# Editing an antibody against a FabZ family dehydratase

The target is a 3-hydroxyacyl-ACP dehydratase FabZ family protein from Acetobacteraceae.

Target sequence (residues unprefixed): MRLETFEMLDRVTERTETRIATACRVPEESPVFEGHFPGYPLLPGVLMVEIMAQTAGWLMVERSGRTRMAVLAKVGEAKLRGQVRPGAALTAVAELIHDGSGYAVLRGELSEGTQKVAEVELTLKTFPFPVPELREAVVRRAEVLGL

Starting antibody Fv, the first template (H: heavy, L: light, each numbered sequentially): VH: QVQLQESGPGLVKPSETLSLTCTVSGGSVSNFRYAWGWIRQPPGKGLEWIGSILFIEITNYNPSLKSRVTISVDTSKNQFSLKMNSMTAADTAVYYCARGKIRSLFALFFSGLFPAGYWGQGTLVTVSS VL: QSALTQPPSVSGAPGQRVAISCTGSSAYIGAGHPVHWYQQLPRTAPKLLIYGNSNRRSGVPDRFSGSQSGTSASLVITGLQPEDEADYFCQSADGFSGYIVFGTGTKVTVL

Backbone model:
Amino acid sequence: MRLETFEMLDRVTERTETRIATACRVPEESPVFEGHFPGYPLLPGVLMVEIMAQTAGWLMVERSGRTRMAVLAKVGEAKLRGQVRPGAALTAVAELIHDGSGYAVLRGELSEGTQKVAEVELTLKTFPFPVPELREAVVRRAEVLGL
Amino acid sequence: QVQLQESGPGLVKPSETLSLTCTVSGGSVSNFRYAWGWIRQPPGKGLEWIGSILFIEITNYNPSLKSRVTISVDTSKNQFSLKMNSMTAADTAVYYCARGKIRSLFALFFSGLFPAGYWGQGTLVTVSS
Amino acid sequence: QSALTQPPSVSGAPGQRVAISCTGSSAYIGAGHPVHWYQQLPRTAPKLLIYGNSNRRSGVPDRFSGSQSGTSASLVITGLQPEDEADYFCQSADGFSGYIVFGTGTKVTVL
Repeated sequence: MRLETFEMLDRVTERTETRIATACRVPEESPVFEGHFPGYPLLPGVLMVEIMAQTAGWLMVERSGRTRMAVLAKVGEAKLRGQVRPGAALTAVAELIHDGSGYAVLRGELSEGTQKVAEVELTLKTFPFPVPELREAVVRRAEVLGL
Repeated sequence: QVQLQESGPGLVKPSETLSLTCTVSGGSVSNFRYAWGWIRQPPGKGLEWIGSILFIEITNYNPSLKSRVTISVDTSKNQFSLKMNSMTAADTAVYYCARGKIRSLFALFFSGLFPAGYWGQGTLVTVSS
Repeated sequence: QSALTQPPSVSGAPGQRVAISCTGSSAYIGAGHPVHWYQQLPRTAPKLLIYGNSNRRSGVPDRFSGSQSGTSASLVITGLQPEDEADYFCQSADGFSGYIVFGTGTKVTVL
């Protein structure tokens, strides 16, 4: 995980047609922690949502057979239930609620061990890759993630 | 070195549609590492983000303007454009186009998509009878 | 409805230090969004100075520095020079929507 470049996921651990799970480890040090918060570093809540959103996005990419990409269109109800410190090992799960034409609704959860630290409803927009170079970059990233 | 240049009418009548084009040179509007945006500045006032487009497909608009704004890309001309309907005197401003670097291809959510490193010179648009 | 508040003006003599605050809510800077800073010289387009809270853009003098703490960010100019007289804007994003917001702007006057 590299917070400053938004590379939030380390690997995909499990995937079905409607569910995906990922793992990541929050780094011990990052420029992100300098201002959030001095003397008490925490993973920002918006980056907790980003972990779940990227997890959801990969489900949609893989469901399409890597013919479509997905981007976040809307964050629904988000619940931040726990603090996440540097060094934390996290598991994210995204479950498909509805696969529409050009969009999808998913439920995301983020956990540290058995403790749920966040949950969110996500709406993603899906569309064909606009240029082949972008698909190539997505394929390379999928390999890094174990897909 | 990328350069951006706004073009379009300097005068628009009330209730009509503004149409501006930003021509990109020294780079490609379809380069997925960048977001392309429009910002305006009323005379003597601050900056207001109008909207952005990335991946040539994904638009994000200022909610106060969303109902009357459209941003689009023409890859064949290496341009991106702004249309703004129902212009009023309050829309008189210098209009800038800009390019921001996307920090990650997989940042699905974030503000890290748009520190605007390159700006056009700006074009004054006056809304008057 | 500006969501990021800056002082309207600050001033200093050459060689002095000035600081410009950019204050949002927990829905903006406090949500973890990075802050960017722009300099706008008279009759010119804005120019990116600082991105990602504290990173100076190439070619920006090291007398410019940025920081973020809680719901607030700061641009500091040390060793103030006459050419630093300009308008300065912060930029961030809104909570979970990702809407881009500029601060209200600060005029720096060199006395």

Every structure and binding outcome here is a prediction, with no measurement behind it.

## The heavy-chain loops and neighboring light-chain contacts

H:F32 rests on E133 and L134, H:I58 lies against V71, K125 and F127, and H:L105 grazes L134 and A137. Is the candidate H:F32Y + H:I58M + H:L105I predicted to bind less or more avidly than the template?

More avidly, so it becomes the template. H:Y32 adds V131, H:M58 adds A73, and H:I105 settles onto L134. Backbone hydrogen bonds appear from H:E57 to K125 and from L:G30 to H36. Fuller nonpolar packing probably helps, though no single edit can take the credit.

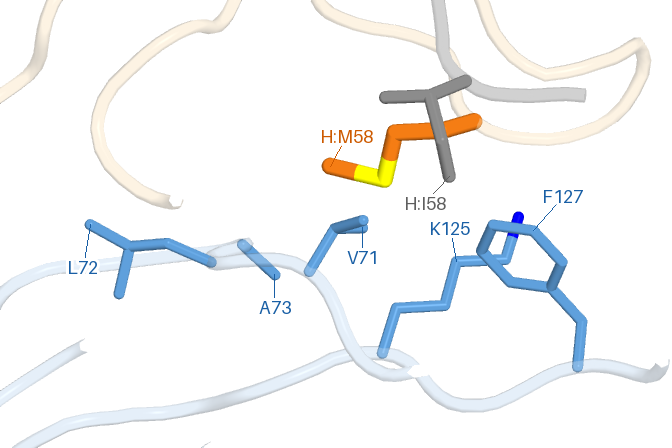
H:I58M beside V71, A73, K125 and F127, with the old side chain gray, the new one orange and target residues blue. Each close-up shows one of several predicted models, with close polar atoms joined by dashes; the text follows the consensus of the predictions, so the two can differ.

H:Y32 touches V131, E133 and L134, and H:A107 touches F6. H:L108 meets Q54 and V71, its backbone bonding to E50 and L72. Does H:Y32A + H:A107D + H:L108D leave the target bound more firmly in the model?

No, far less firmly. No reliable pose emerges. Two new carboxylates near E50 plausibly bring repulsion, while alanine gives up the tyrosine's packing surface.

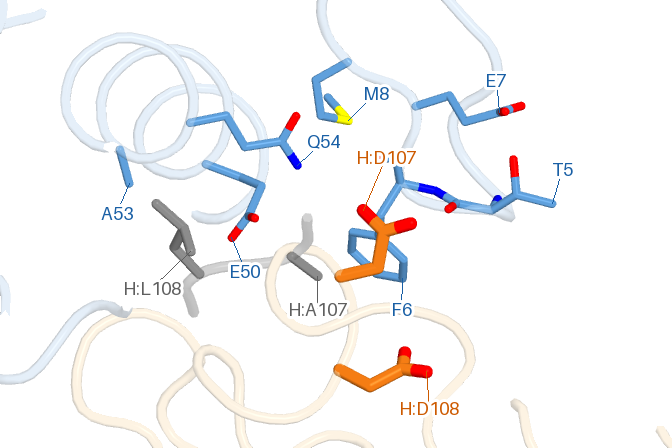
H:L108D + H:A107D near F6, E7, E50 and Q54.

H:I105 sits on L134, the L:G30 backbone bonds to H36, and L:G95 skims V46. Does H:I105L + L:G30N + L:G95R hurt predicted binding?

Yes, badly, and the antibody cannot be placed with confidence. The starting design tolerates H:L105, so suspicion falls on the replaced glycines, where larger side chains may not fit.

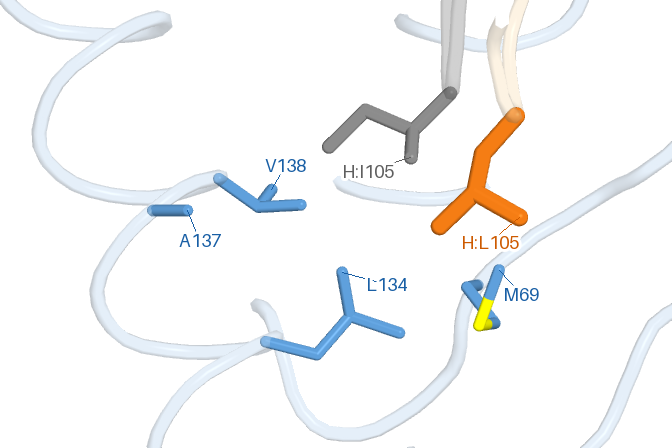
H:I105L beside M69, L134, A137 and V138.

H:F109 contacts V46, V49, L72 and V75, with a backbone bond to E50. L:G30 bonds to H36, and L:F96 covers V46, V49, V75, A78 and L80. Judge H:F109D + L:G30L + L:F96L: does computed binding drop?

Yes, it drops. H:D109 only brushes E50, L:L30 loses the H36 bond, and L:L96 reaches just G45, V46 and V49. Other contacts shift, and H:E57 loses its bond to K125. Removing two aromatic rings probably leaves this hydrophobic patch less well covered.

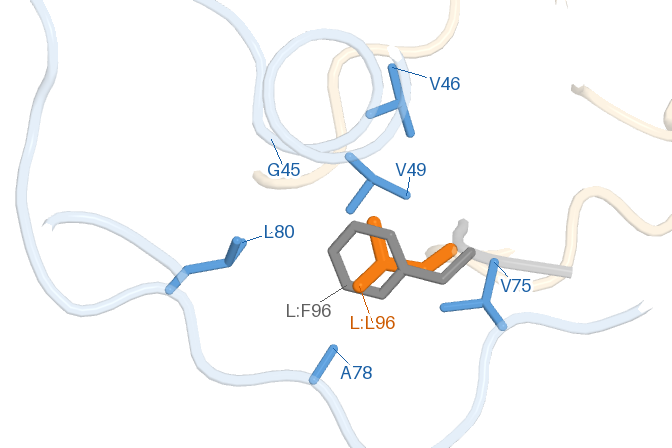
L:F96L among V46, V49, V75, A78 and L80.

## CDR-H3 around E50

H:I56 touches P130. H:F106 lies against W58, V138 and R141 and bonds to Q54 through its backbone, while H:L108 engages E50, Q54, V71 and L72. Does H:I56S + H:F106Y + H:L108R damage the modelled interface?

Yes, binding likely suffers greatly. Without a dependable pose the cause is uncertain, but burying arginine's charge beside V71 could be costly.

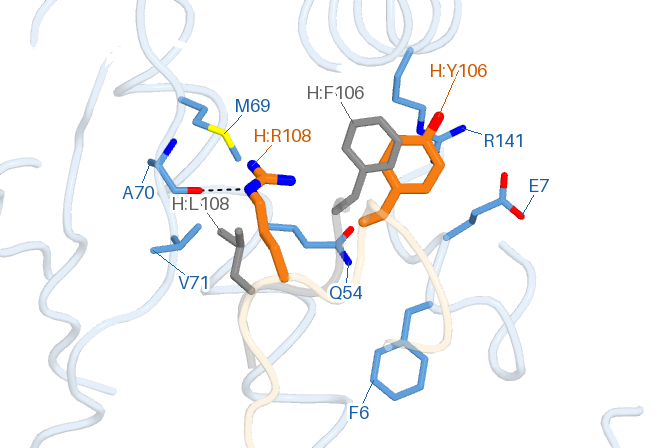
H:L108R + H:F106Y near Q54, M69, V71 and R141.

H:I56 still touches P130, H:A107 rests on F6, and H:L108 holds the contacts just described. Is H:I56V + H:A107S + H:L108P expected to bind less or more avidly than the template?

More avidly, and all three edits carry forward. H:V56 keeps P130, H:S107 hydrogen-bonds to E50, and H:P108 keeps V71. H:F110 gains V49, L72 and V75, although several of the loop's backbone bonds disappear. A small hydroxyl suits a carboxylate partner, and proline may steady the rearranged loop.

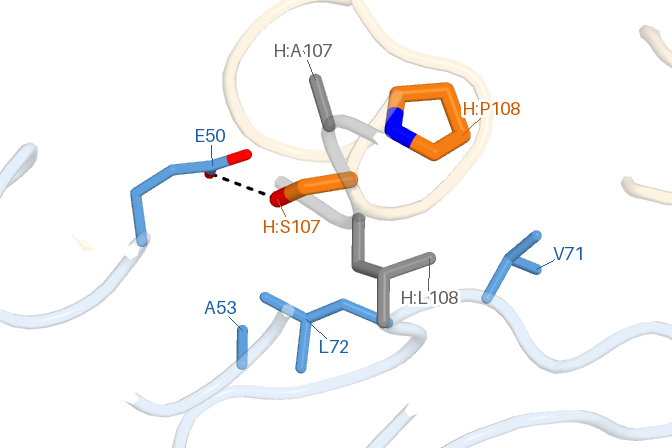
H:L108P + H:A107S beside E50, A53, V71 and L72.

H:S104 touches F6, H:S107 bonds to E50, and H:F109 now lies along L72, A73 and K74. Does H:S104I + H:S107E + H:F109L give a firmer predicted hold?

No, a far looser one, with no trustworthy pose. Glutamate replaces a hydrogen-bond donor with a charge that probably repels E50, though the other edits may contribute.

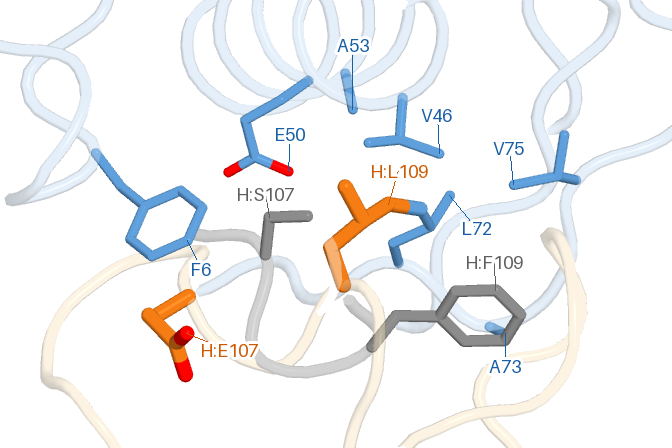
H:F109L + H:S107E near F6, E50, L72 and A73.

## The aromatic contacts and light-chain loops

H:F55 nestles among M69, V71, F127 and L134. L:A31 shares a backbone bond with V46, and L:G32 grazes H36, P44 and V46. Does H:F55K + L:A31G + L:G32Y hurt modelled binding?

Yes, severely, leaving the binding mode unresolved. Lysine seems poorly suited to that greasy patch, and tyrosine may crowd CDR-L1.

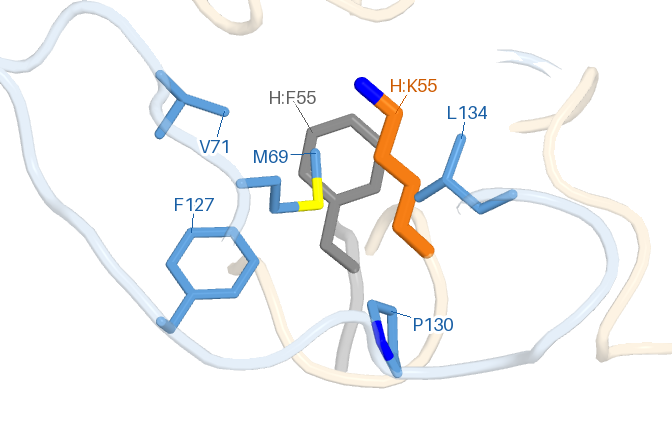
H:F55K among M69, V71, F127, P130 and L134.

H:Y32 meets E133 and L134, and H:F110 covers V49, L72 and V75. H:F106 contacts Q54, W58 and V138, pairing backbones with L72. Judge H:Y32L + H:F106M + H:F110N: does predicted binding drop?

Yes, sharply. H:L32 retains only L134, H:M106 touches G57 and W58 without the L72 bond, and H:N110 makes no lasting contact. Lost aromatic packing is the likely cause.

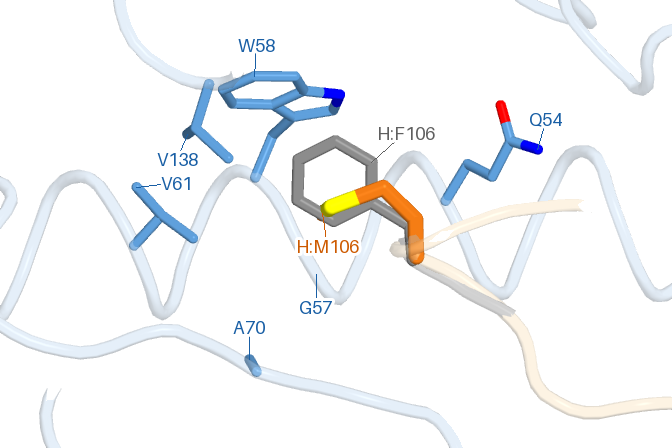
H:F106M beside Q54, G57, W58 and V138.

H:Y32 and H:F106 begin with those same template contacts, and L:A31 bonds to V46. Does H:Y32W + H:F106L + L:A31N damage the computed interface?

Yes, binding likely suffers. H:W32 adds A137, but H:L106 touches only G57 and W58, and the edited residues' backbone bonds to L72 and V46 vanish. H:I105 also leaves L134. These losses appear to outweigh the larger ring's reach.

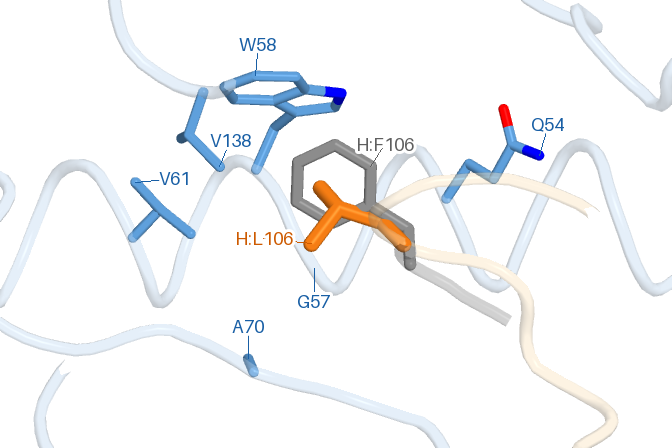
H:F106L beside Q54, G57, W58 and V61.

H:F109 lies along L72, A73 and K74, L:G95 skims V46, and L:I100 has no consistent partner on the target. Is H:F109Y + L:G95V + L:I100L predicted to bind less or more avidly?

Less avidly. L:V95 presses against V46, but H:Y109 merely grazes L72 and A73, and L:L100 stays unengaged. H:E57 loses K125 and F127, and H:F110 loses V49. The added bulk may nudge neighboring loops out of place.

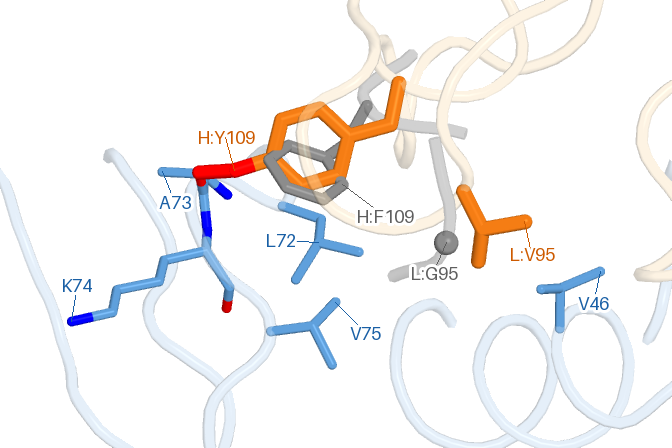
H:F109Y + L:G95V near V46, L72, A73 and K74.

H:Y32 rests on E133 and L134, H:F55 contacts M69, V71, F127 and L134, and L:G95 sits close to V46. Does H:Y32K + H:F55V + L:G95L leave the target bound more firmly in the model?

No, far less firmly, and no convincing pose forms. Stripping both rings from around L134 probably removes useful packing, and leucine may be too large for the glycine's place.

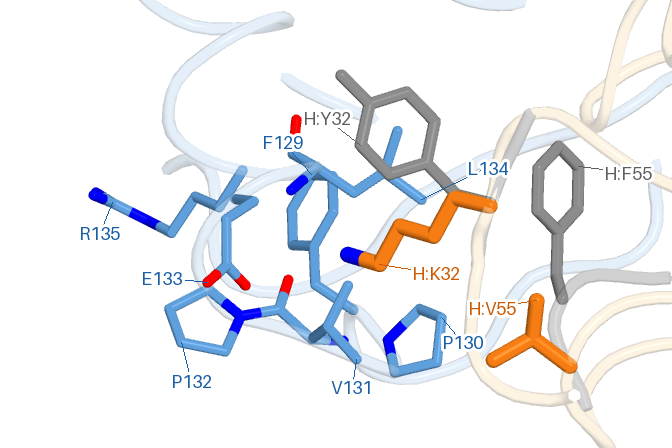
H:F55V + H:Y32K near P130, V131, E133 and L134.

## The edges of the interface

H:M58 touches V71, A73, K125 and F127, H:F109 lines L72 through K74, and L:P34 makes no stable target contact. Does H:M58E + H:F109R + L:P34L hurt predicted binding?

No, it helps, and this candidate becomes the template. H:E58 forms a salt bridge with K125 while keeping F127, and L:L34 reaches P31 and V32. H:R109 only brushes L72 and A73. Elsewhere, H:F106 gains V61 and H:I105 gains M69, while H:F55 loses M69 and F127. The charge pair and new light-chain packing plausibly outweigh the lost ring.

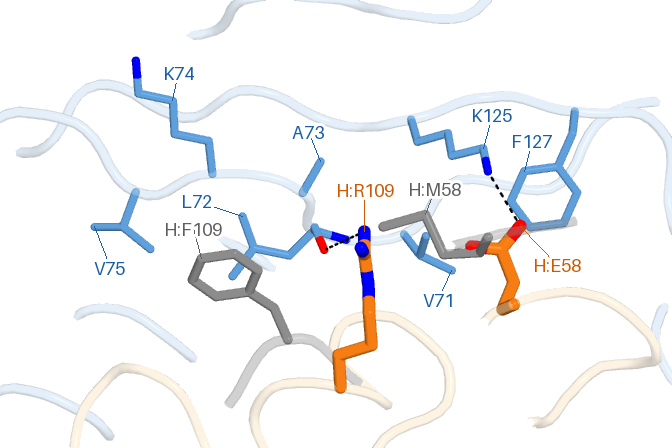
H:M58E + H:F109R beside L72, A73, K125 and F127.

H:A35 has no regular target contact. H:R103 bonds to the E4 backbone and leans on F6, and L:A31 now grazes H36, P44 and V46. Judge H:A35I + H:R103D + L:A31G: does computed binding drop?

Yes, steeply, and the pose becomes uncertain. Aspartate lacks arginine's reach and side-chain donors and may be repelled by E4. The other edits could also disturb loop shape.

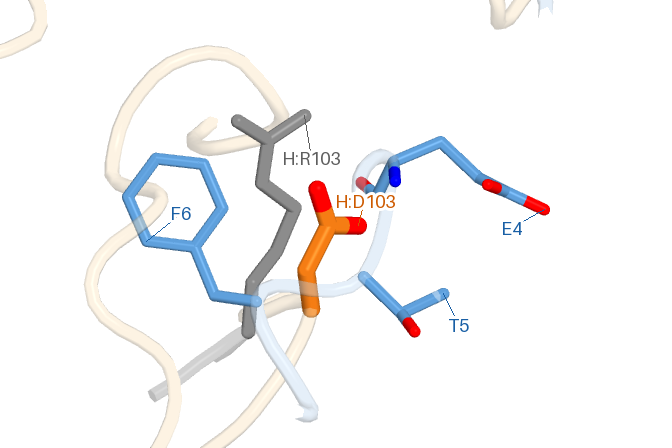
H:R103D beside E4, T5 and F6.

H:Y32 covers E133, L134 and A137, H:F55 touches V71, P130 and L134, and L:G30 bonds to H36. Does H:Y32K + H:F55H + L:G30A damage the modelled interface?

Yes, binding likely suffers greatly. No pose is secure enough to interpret, but more polar side chains probably fit poorly around L134, and alanine may restrict CDR-L1.

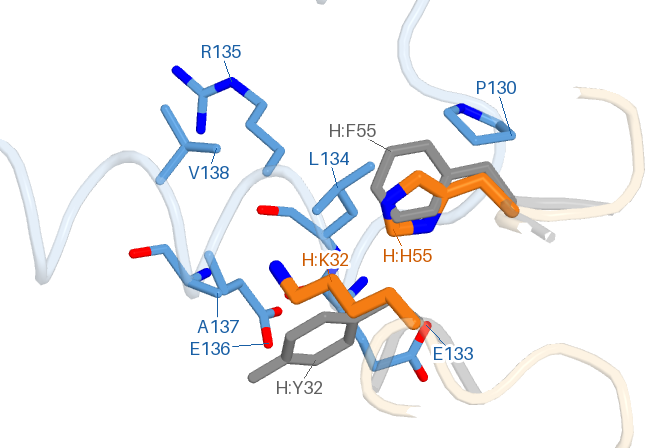
H:Y32K + H:F55H near P130, E133, L134 and A137.

## The whole interface

The best design is the candidate that adds H:M58E + H:F109R + L:P34L, and it is predicted to bind far better than the start. In total it carries H:F32Y + H:I56V + H:I58E + H:L105I + H:A107S + H:L108P + H:F109R + L:P34L.

Final sequence: VH: QVQLQESGPGLVKPSETLSLTCTVSGGSVSNYRYAWGWIRQPPGKGLEWIGSILFVEETNYNPSLKSRVTISVDTSKNQFSLKMNSMTAADTAVYYCARGKIRSIFSPRFSGLFPAGYWGQGTLVTVSS VL: QSALTQPPSVSGAPGQRVAISCTGSSAYIGAGHLVHWYQQLPRTAPKLLIYGNSNRRSGVPDRFSGSQSGTSASLVITGLQPEDEADYFCQSADGFSGYIVFGTGTKVTVL

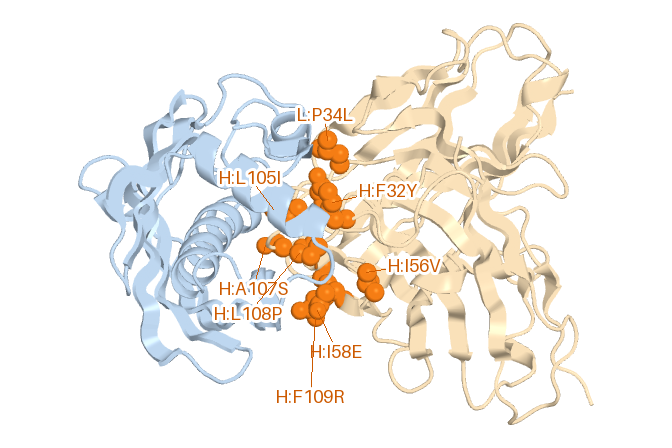
The final complex, with the target pale blue, the binder pale orange and side chains that differ from the start as orange spheres.

Because the edits come in groups, each position's preference is an inference. The predictions favor aromatic rings on the target's hydrophobic patches: H:Y32 and H:F55 around L134, H:F106 against W58, H:F110 on L72, and L:F96 over V46 and V49. Aliphatic side chains extend that packing, with H:I105 on M69, H:P108 on V71, and L:L34 on P31 and V32.

They also favor matched polar partners: a small hydroxyl at H:S107 for E50, an acid at H:E58 for K125, and a long donor at H:R103 for the E4 backbone. H:R109 shows that a ring is dispensable at that position.

The predictions argue against acids near E50 or E4, charge in place of H:P108, and smaller or charged replacements for the rings around L134. Every candidate that replaces H:F106 or enlarges L:G30, L:G32 or L:G95 is also predicted to bind worse, so those residues are best kept.